Antibody Fv design against a Pseudoclavibacter Fe-S metabolism associated domain-containing protein

Target sequence: MHDVTLPESLDLLREELLEVSPRDRLELLAEIGAELPGVDPGDAESFERVIECQSPVFFDVSLTPERRVHLRISVPPGAPMTRGFAAALVQGVDGQEPEALLRLPEDLPSALGLTDLVSPLRRSGMVALQARAKRQLLERLSAAGLS

Starting heavy chain (HC) and light chain (LC), each numbered sequentially: VH: EVQLVQSGPELKKPGASVKVSCKASGYDFIAYVINWVRQAPGQGLEWMGWIDTEEAEPTYADDFKGRFVFSLDTSVSTAYLQISSLKAEDTAVYYCERSLRSGNWGQGTLVTVSS VL: DIQVTQSPSSLSASVGDRVTITCITSTDVDSYINWYQQKPGKVPKLLISGANKLRPGVPSRFSGSGSGTDFTLTISSLQPEDVATYYCLQDTASIDTFGQGTKVEIK

Computed backbone of the complex, before any changes:
């Protein structure tokens, strides 16, 4: 079942994931992760760490002058499932209105059909990345006097 | 090219242990799961379970909970199946497979358990 | 674990015959059924995924149908090289289940 409130690009990814059997979703998610834009190592050092992730995952949310989300996530090569989720999140939210991130379902891994396919710890890290990104966006909106 | 190369045949006595290896090449090992499948002589395929190669997290079918252990050595891109307390009914060919959907199968390892 | 029952367990048919193999699951598996062919002495080969999606390089005489609990593999015109054992596999969650197999022979 898809959530009609998802950004279009993320809804298309959700449809792709749900078209394949659950176990093949892990392989497809790894392939989606290959599309995650790189982040300059120097920039990533100043990003916020997602401490819920066992792997060193860092992210930053900023706003462009046009009030668009700029989401950057650094995920190490040894975490392909987390990288796949990060890539999906970036694809759905980067360059979009703030509402694209703010209105995401709280349990995006479940909406993508991943709940029973990843360990509880890995799922917790995914949910945390999403929640932390939303919090950072709210902080940026508040600081800019935008809402 | 994707390849899964398994260790050679094993002849064991009941009560012994065996460890079958499955060495992967041609792809990013931790991006894909490894399935284990059993086929006893003259019998059908039995799915035993799989291992998440990123977290080294195994999942077993009900009939394979207990004496069967999946493990990894990611430094050499190798998955392992260990069977303890071997029984005659464990005699079978054991396959590793990267993805049942993709069809990348190891060549199989015959384990024979005989007194 | 989900039960998967194939029928028939074996069959014998002439070259050119239409062959139908069925696979019934104990619970609704949506379309998450794969079909495999295993020729004697060989490793299994995936023919069809997602109940009806023919894999690249598989002859078009093979087709799959069904959803929910009842699934069918059809060989529209049996060829000598199709002598094999055929298996369905359900793949709805983290646990998969093979059917017991259907051995196909030429009369």
């Amino acid at each position: 079942m898809h959530d009609v409130t998802l950004p279009e690009s993320l809804d298309l990814l959700r449809e792709e994931l749900l078209e394949v059997s659950p176990r093949d979703r892990l392989e497809l998610l790894a392939e989606i992760g290959a599309e995650l834009p790189g982040v300059d190592p120097g920039d990533a050092e100043s990003f916020e760490r997602v401490i819920e992730c066992q792997s060193p995952v860092f992210f930053d949310v900023s706003l462009t002058p046009e009030r668009r989300v700029h989401l950057r996530i650094s995920v190490p090569p040894g975490a392909p499932m987390t990288r796949g989720f990060a890539a999906a999140l970036v694809q759905g939210v980067d360059g979009q209105e703030p509402e694209a991130l703010l209105r995401l379902p709280e349990d995006l891994p479940s909406a993508l059909g991943l709940t029973d396919l990843v360990s509880p710890l890995r799922r917790s890290g995914m949910v945390a990345l999403q929640a932390r990104a939303k919090r950072q966006l709210l902080e940026r909106l508040s600081a800019a006097g935008l809402s | 090219e994707v390849q899964l190369v398994q260790s050679g045949p094993e002849l064991k006595k009941p009560g012994a242990s065996v460890k079958v290896s499955c060495k992967a090449s041609g792809y990013d090992f931790i991006a894909y799961v490894i399935n284990w499948v059993r086929q006893a002589p003259g019998q059908g395929l039995e799915w035993m379970g799989w291992i998440d190669t990123e977290e080294a997290e195994p999942t077993y079918a009900d009939d394979f909970k207990g004496r069967f252990v999946f493990s990894l050595d990611t430094s050499v891109s190798t998955a392992y199946l260990q069977i303890s307390s071997l029984k005659a009914e464990d005699t079978a060919v054991y396959y590793c497979e990267r993805s049942l959907r993709s069809g990348n199968w190891g060549q199989g390892t015959l384990v024979t358990v005989s007194s | 674990d989900i039960q998967v029952t194939q029928s028939p367990s074996s069959l014998s048919a002439s070259v050119g015959d239409r062959v139908t193999i069925t696979c019934i699951t104990s619970t609704d598996v949506d379309s998450y059924i794969n079909w495999y062919q295993q020729k004697p002495g060989k490793v299994p080969k995936l023919l069809i995924s997602g109940a009806n999606k023919l894999r690249p390089g598989v002859p078009s005489r093979f087709s799959g149908s069904g959803s929910g609990t009842d699934f069918t593999l059809t060989i529209s015109s049996l060829q000598p090289e199709d002598v094999a054992t055929y298996y369905c596999l359900q793949d709805t969650a983290s646990i998969d289940t093979f059917g017991q197999g259907t051995k196909v022979e030429i009369k």

All structures and binding outcomes here came from computed predictions, with nothing measured.

Candidate 1 combined HC S102R, LC A51K and LC A93H. HC Ser102 and LC Ala51 had no steady target contacts, while LC Ala93 grazed the target's Pro22 and Arg23. The variant was predicted to outperform the starting antibody and became the working design. HC Arg102 formed a salt bridge with target Glu31, LC His93 hydrogen-bonded to target Asp116, and HC Val33 now packed against target Arg23. LC Lys51 found no steady partner. The new charge pair was a plausible contributor, but no swap could be credited individually.

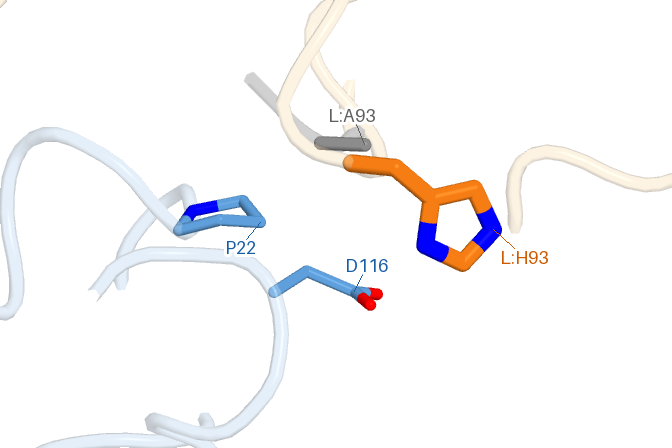
LC A93H near target Pro22 and Asp116, with the old side chain gray, the new one orange and target residues blue. Each close-up shows one of several predicted models, with close polar atoms joined by dashes; a bond that most other predictions lack is treated as absent in the text.

Candidate 2 made the swap HC A31V in the first heavy-chain loop, where alanine packed against target Pro80. With this swap the target was expected to be held more weakly, so alanine stayed. Valine kept Pro80 and reached target Ala30, but HC Val33 lost its packing on target Arg23. The extra bulk may have nudged the loop out of position.

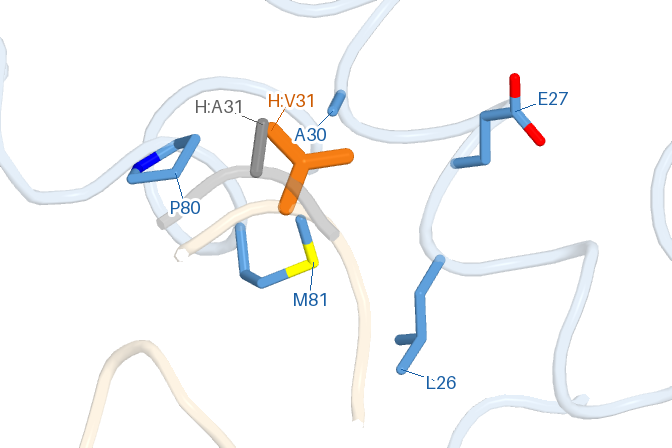
HC A31V near target Leu26, Glu27, Ala30, Pro80 and Met81.

Candidate 3 tried LC D91W, replacing an aspartate that packed against and hydrogen-bonded to target Ser21. The prediction classed it as strongly affinity-reducing, and it was dropped. The complex could not be placed with confidence, so there were no new contacts to read. An indole ring was probably too large for this spot.

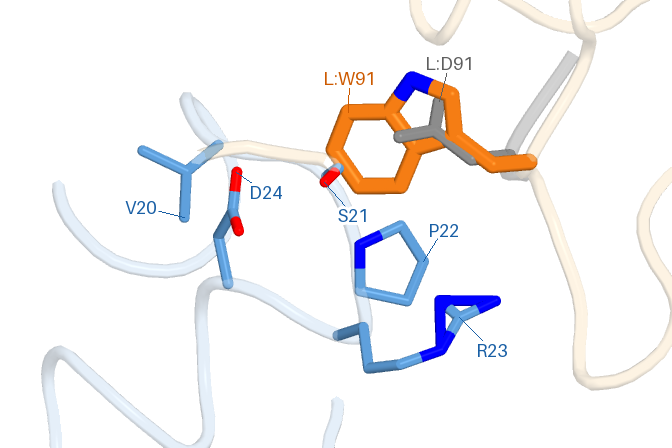
LC D91W overlaid on the earlier design's pose, with target Val20, Ser21, Pro22, Arg23 and Asp24.

Candidate 4 paired HC I30L with LC D91S. The isoleucine lay against target Gly78 and Pro80, and the aspartate bonded to target Ser21. The predicted outcome was a gain in binding, and both swaps entered the working design. Leucine kept the same partners, while serine only brushed target Ser21, Pro22 and Arg23. HC Glu54 gained a hydrogen bond to the backbone of target Thr82, and HC Arg101 gained packing on target Leu28 and a salt bridge to Glu31. Removing a carboxylate near target Asp24 may have eased repulsion, though neither swap was tested alone.

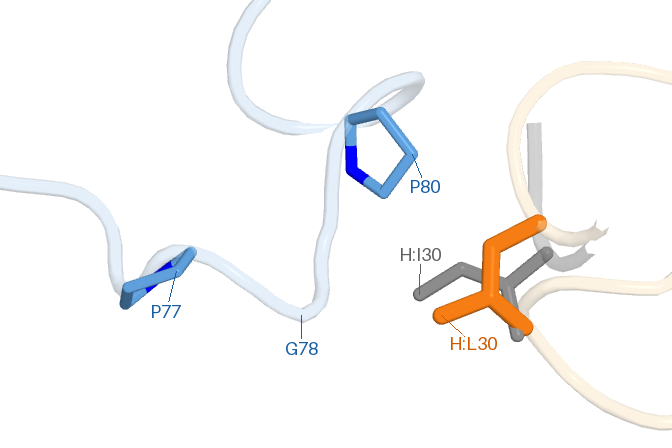
HC I30L near target Pro77, Gly78 and Pro80.

Candidate 5 brought together HC Y32F, D52E and S99Q. Tyr32 packed on target Glu27, Ser99 hydrogen-bonded to that same glutamate, and Asp52 formed a salt bridge with target Arg122. Modelled binding fell far short of the working design, which was retained. No reliable docking geometry emerged. These swaps looked conservative, but lengthening two polar side chains could have spoiled well-spaced bonds, and the missing tyrosine hydroxyl may also have mattered.

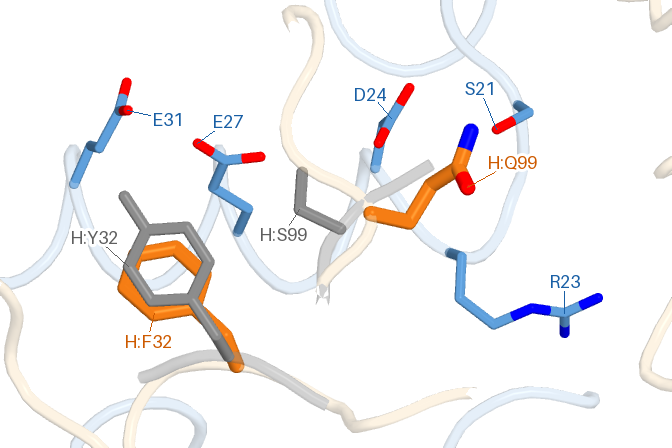
HC Y32F and S99Q near target Ser21, Arg23, Asp24, Glu27 and Glu31.

Candidate 6 returned to HC A31V, now beside HC Leu30, with the alanine still resting on target Pro80. The model again predicted a weaker hold on the target, and the swap was discarded. Valine added target Ala30 as before, but this time HC Arg101 lost its packing on target Leu28. In both backgrounds a local contact came with a loss elsewhere, suggesting that a larger residue here disturbed the overall fit.

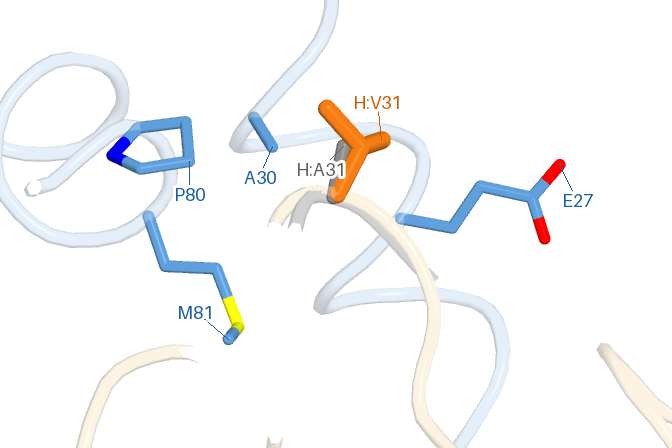
HC A31V near target Glu27, Ala30, Pro80 and Met81.

Candidate 7 combined HC W50F, LC Y32F and LC D96L. HC Trp50 packed against target Arg23, Leu26 and Leu117, and LC Asp96 formed a salt bridge with Arg23. LC Tyr32 lay along target Val20, Ser21 and Pro22, hydrogen-bonding to Arg25 and the Leu18 backbone. The set was computed to be severely affinity-reducing and was rejected. The binding mode became uncertain. A smaller ring, a lost hydroxyl and a lost charge probably stripped too much from around Arg23, though their shares could not be separated.

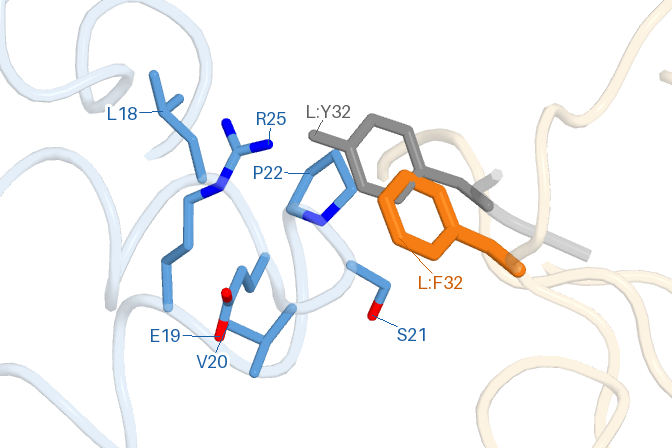
LC Y32F near target Leu18, Glu19, Val20, Ser21, Pro22 and Arg25.

Candidate 8 reversed a charge in the third heavy-chain loop with HC R101D. The arginine packed on target Val20, Asp24 and Leu28, formed salt bridges with Glu27 and Glu31, and bonded through its backbone to Asp24. The result was a predicted loss of binding, so arginine remained. Aspartate made no lasting contact, and two neighbours also let go: HC Ser99 of target Glu27, and HC Arg102 of target Glu31. A short acid was probably both unable to reach across this acidic helix face and repelled by it.

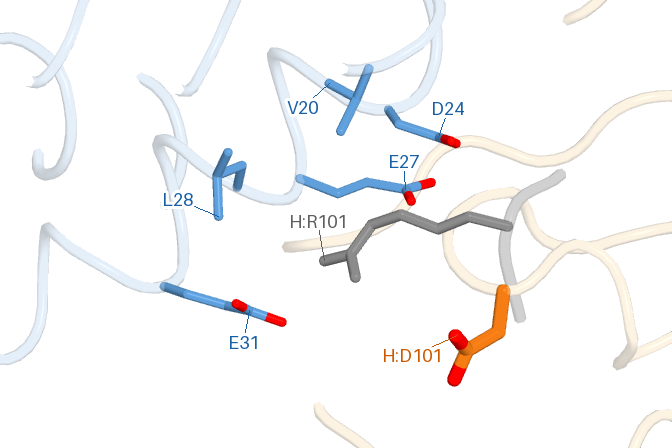
HC R101D near target Val20, Asp24, Glu27, Leu28 and Glu31.

Candidate 9 carried HC E54D, HC L100V and LC D96N. HC Glu54 packed along target Ala79, Pro80 and Met81, hydrogen-bonded to Met81 and Thr82, and paired with Arg122. The HC Leu100 backbone bonded to target Asp24, and LC Asp96 paired with target Arg23. This variant was predicted to bind far less well than the working design and was set aside. Its position on the target was unresolved. Shortening Glu54 or neutralizing Asp96 could each have weakened the grip on a target arginine, and valine's branching might have shifted the loop backbone.

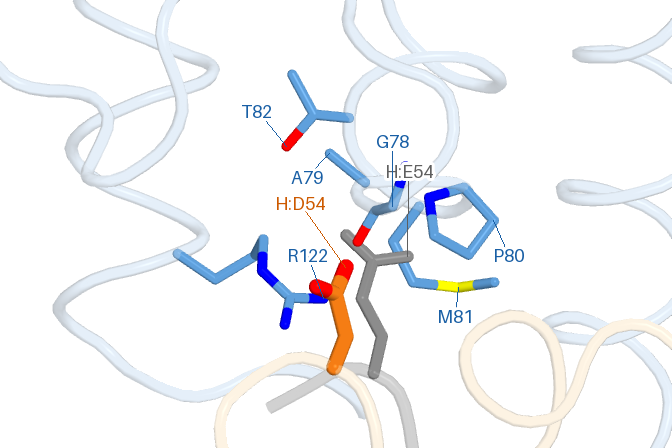
HC E54D near target Gly78, Ala79, Pro80, Met81, Thr82 and Arg122.

Candidate 10 joined HC E54D and HC E57V with LC S91K. HC Glu54 held its network around target Met81, Thr82 and Arg122, HC Glu57 rested on target Ser119, and LC Ser91 skimmed target Ser21 to Arg23. With these swaps the expected hold was much weaker, and none was kept. The model offered no trustworthy arrangement. Aspartate may have fallen short of Glu54's partners, or lysine may have crowded the light-chain side.

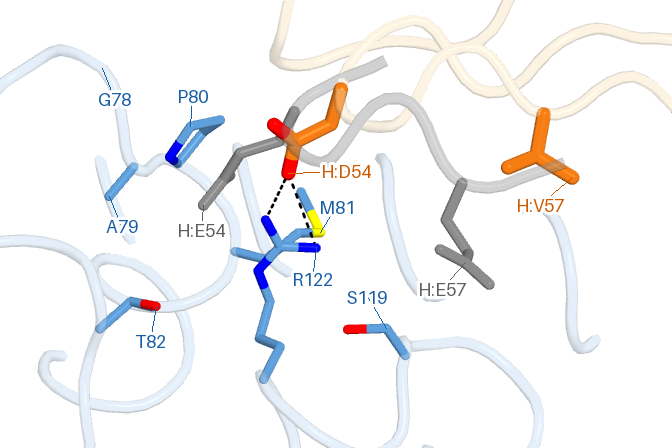
HC E54D and E57V near target Gly78, Ala79, Pro80, Met81, Thr82, Ser119 and Arg122.

Candidate 11 coupled HC A31M, at the alanine touching target Pro80, with LC S91E, at the serine near target Ser21. The pair was modelled as sharply affinity-reducing and went no further. Methionine spread over target Ala30, Glu31 and Pro80, while glutamate packed on Ser21 with its charge close to target Asp24. HC Ser99 lost its bond to target Glu27, and HC Arg101 lost both its backbone bond to Asp24 and its packing on Leu28. Bulk and repulsion together may have displaced the third heavy-chain loop.

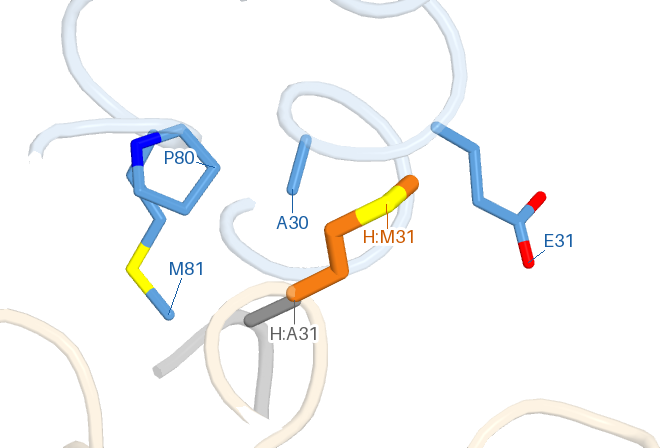
HC A31M near target Ala30, Glu31, Pro80 and Met81.

Candidate 12 introduced HC E55P and L100R. Glu55 hydrogen-bonded to target Ser119 and both packed and ion-paired with Arg122, while the Leu100 backbone bonded to target Asp24. The computed outcome was a large loss of binding, leaving the working design unchanged. No convincing complex was found. Proline could have distorted the loop carrying HC Asp52 and Glu54, and the new arginine could have met repulsion from target Arg23.

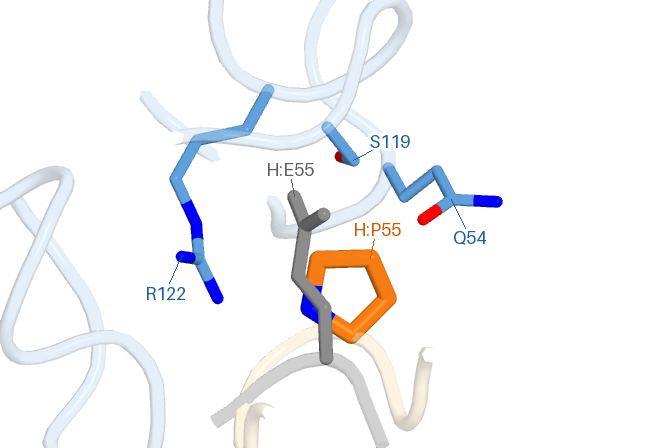
HC E55P near target Gln54, Ser119 and Arg122.

Candidate 13 combined HC R101N with LC S91L. The arginine bridged target Glu27 and Glu31 and packed on Val20, Asp24 and Leu28, whereas the serine made only glancing contacts. Predicted binding underperformed the working design, and both swaps were dropped. Asparagine hydrogen-bonded to target Ser21 and Asp24 and kept the backbone bond, while leucine packed on Ser21. These contacts apparently did not replace arginine's charge and reach, although leucine's bulk may have contributed.

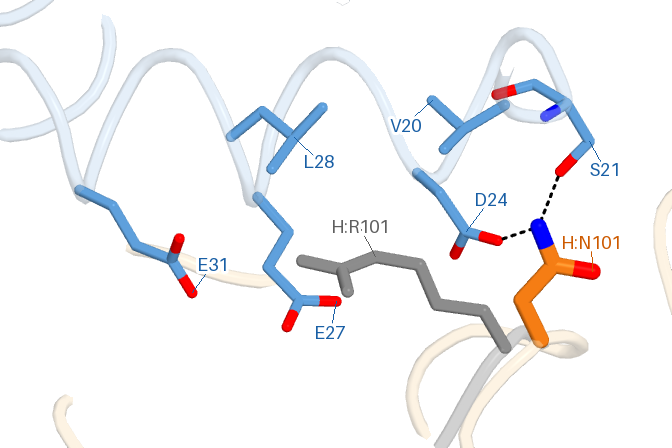
HC R101N near target Val20, Ser21, Asp24, Glu27, Leu28 and Glu31.

Candidate 14 tested HC E55Q alone, removing the charge from a glutamate that bonded to target Ser119 and Arg122. The target was predicted to be held about equally tightly, and the working design kept glutamate. Glutamine still packed on Arg122 but lost the hydrogen bond and salt bridge. Those seemed dispensable, perhaps because HC Asp52 and Glu54 already balanced that arginine.

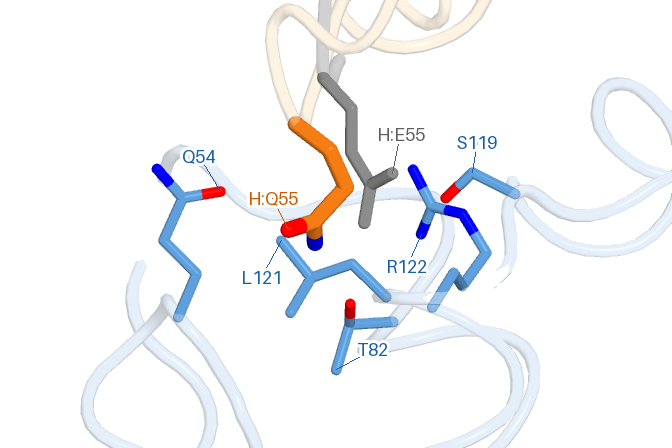
HC E55Q near target Gln54, Thr82, Ser119, Leu121 and Arg122.

Candidate 15 comprised HC Y32R, T53N and E54Q. Tyr32 packed on target Glu27, Thr53 just reached target Met81, and Glu54 linked that loop to target Arg122. The prediction marked the trio as heavily affinity-reducing, and it was not adopted. Its placement was too uncertain to interpret. Losing Glu54's charge or Tyr32's ring could have been responsible, but neither was isolated.

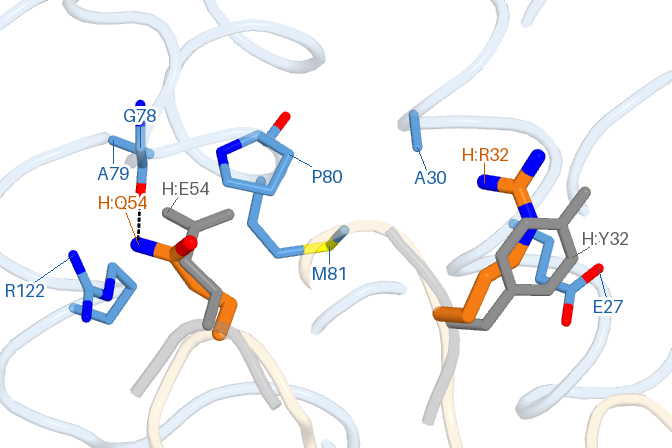
HC E54Q and Y32R near target Glu27, Ala30, Gly78, Ala79, Pro80, Met81 and Arg122.

Candidate 16 made LC S91K by itself, at the serine lightly touching target Ser21, Pro22 and Arg23. The outcome was a steep predicted loss of binding, so serine stayed. Again the complex had no dependable geometry. Lysine might have been expected to suit nearby target Asp24, but, as with tryptophan, there was probably too little room. This swap alone could have accounted for candidate 10.

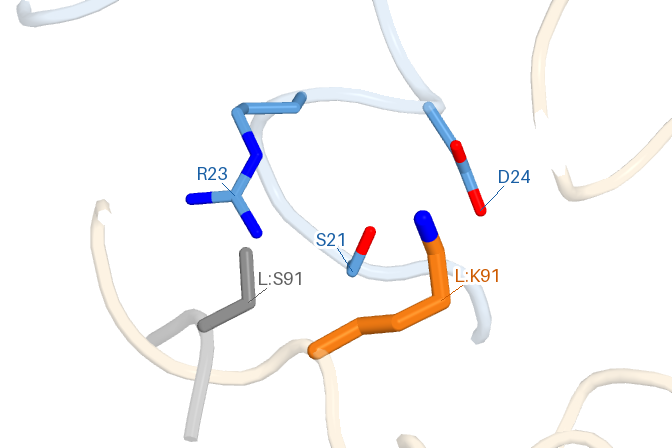
LC S91K near target Ser21, Arg23 and Asp24.

Candidate 17 restored a starting residue with LC H93A, removing the histidine that hydrogen-bonded to target Asp116. Its modelled binding surpassed the working design, and it was carried forward. Alanine gave up Asp116, but its backbone now hydrogen-bonded to target Arg23. The smaller side chain may have let the loop settle closer. This suggested that candidate 1 had owed its gain to the other swaps.

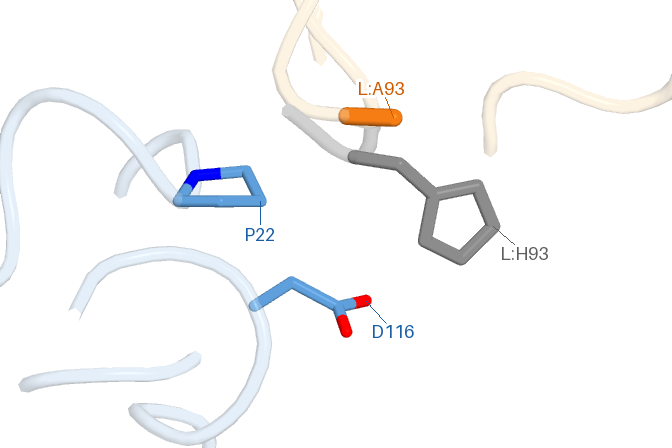
LC H93A near target Pro22 and Asp116.

Candidate 17 was the best design overall, retaining HC I30L and S102R and LC A51K and D91S. It was predicted to bind far better than the start, with moderate confidence in the modelled interface.

Final sequences: VH: EVQLVQSGPELKKPGASVKVSCKASGYDFLAYVINWVRQAPGQGLEWMGWIDTEEAEPTYADDFKGRFVFSLDTSVSTAYLQISSLKAEDTAVYYCERSLRRGNWGQGTLVTVSS VL: DIQVTQSPSSLSASVGDRVTITCITSTDVDSYINWYQQKPGKVPKLLISGKNKLRPGVPSRFSGSGSGTDFTLTISSLQPEDVATYYCLQSTASIDTFGQGTKVEIK

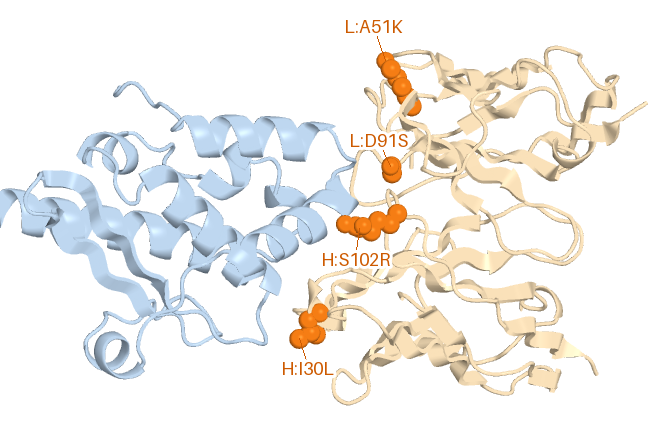
The whole final complex, with the target pale blue, the binder pale orange and side chains that differ from the start as orange spheres.

The predictions favored a binder that answered each charged patch of the target. The acidic face of Asp24, Glu27 and Glu31 suited long, positive side chains at HC 101 and 102, supported by HC Tyr32 and Ser99. Target Arg23 was enclosed by HC Trp50, HC Asn35, LC Asp96 and the backbone of LC Ala93 and Ser94, with LC Tyr32 bonding alongside. Target Arg122 was met by the acids HC Asp52 and Glu54, while HC 55 tolerated a neutral amide. The case for keeping these Arg23 and Arg122 side-chain partners rested on contacts and grouped swaps.

Elsewhere the models preferred modest size: leucine or isoleucine at HC 30 against target Pro80, alanine at HC 31 and LC 93, and serine at LC 91. They disfavored bulk at HC 31 and LC 91, acids near target Asp24, and new contacts gained at the expense of the surrounding network.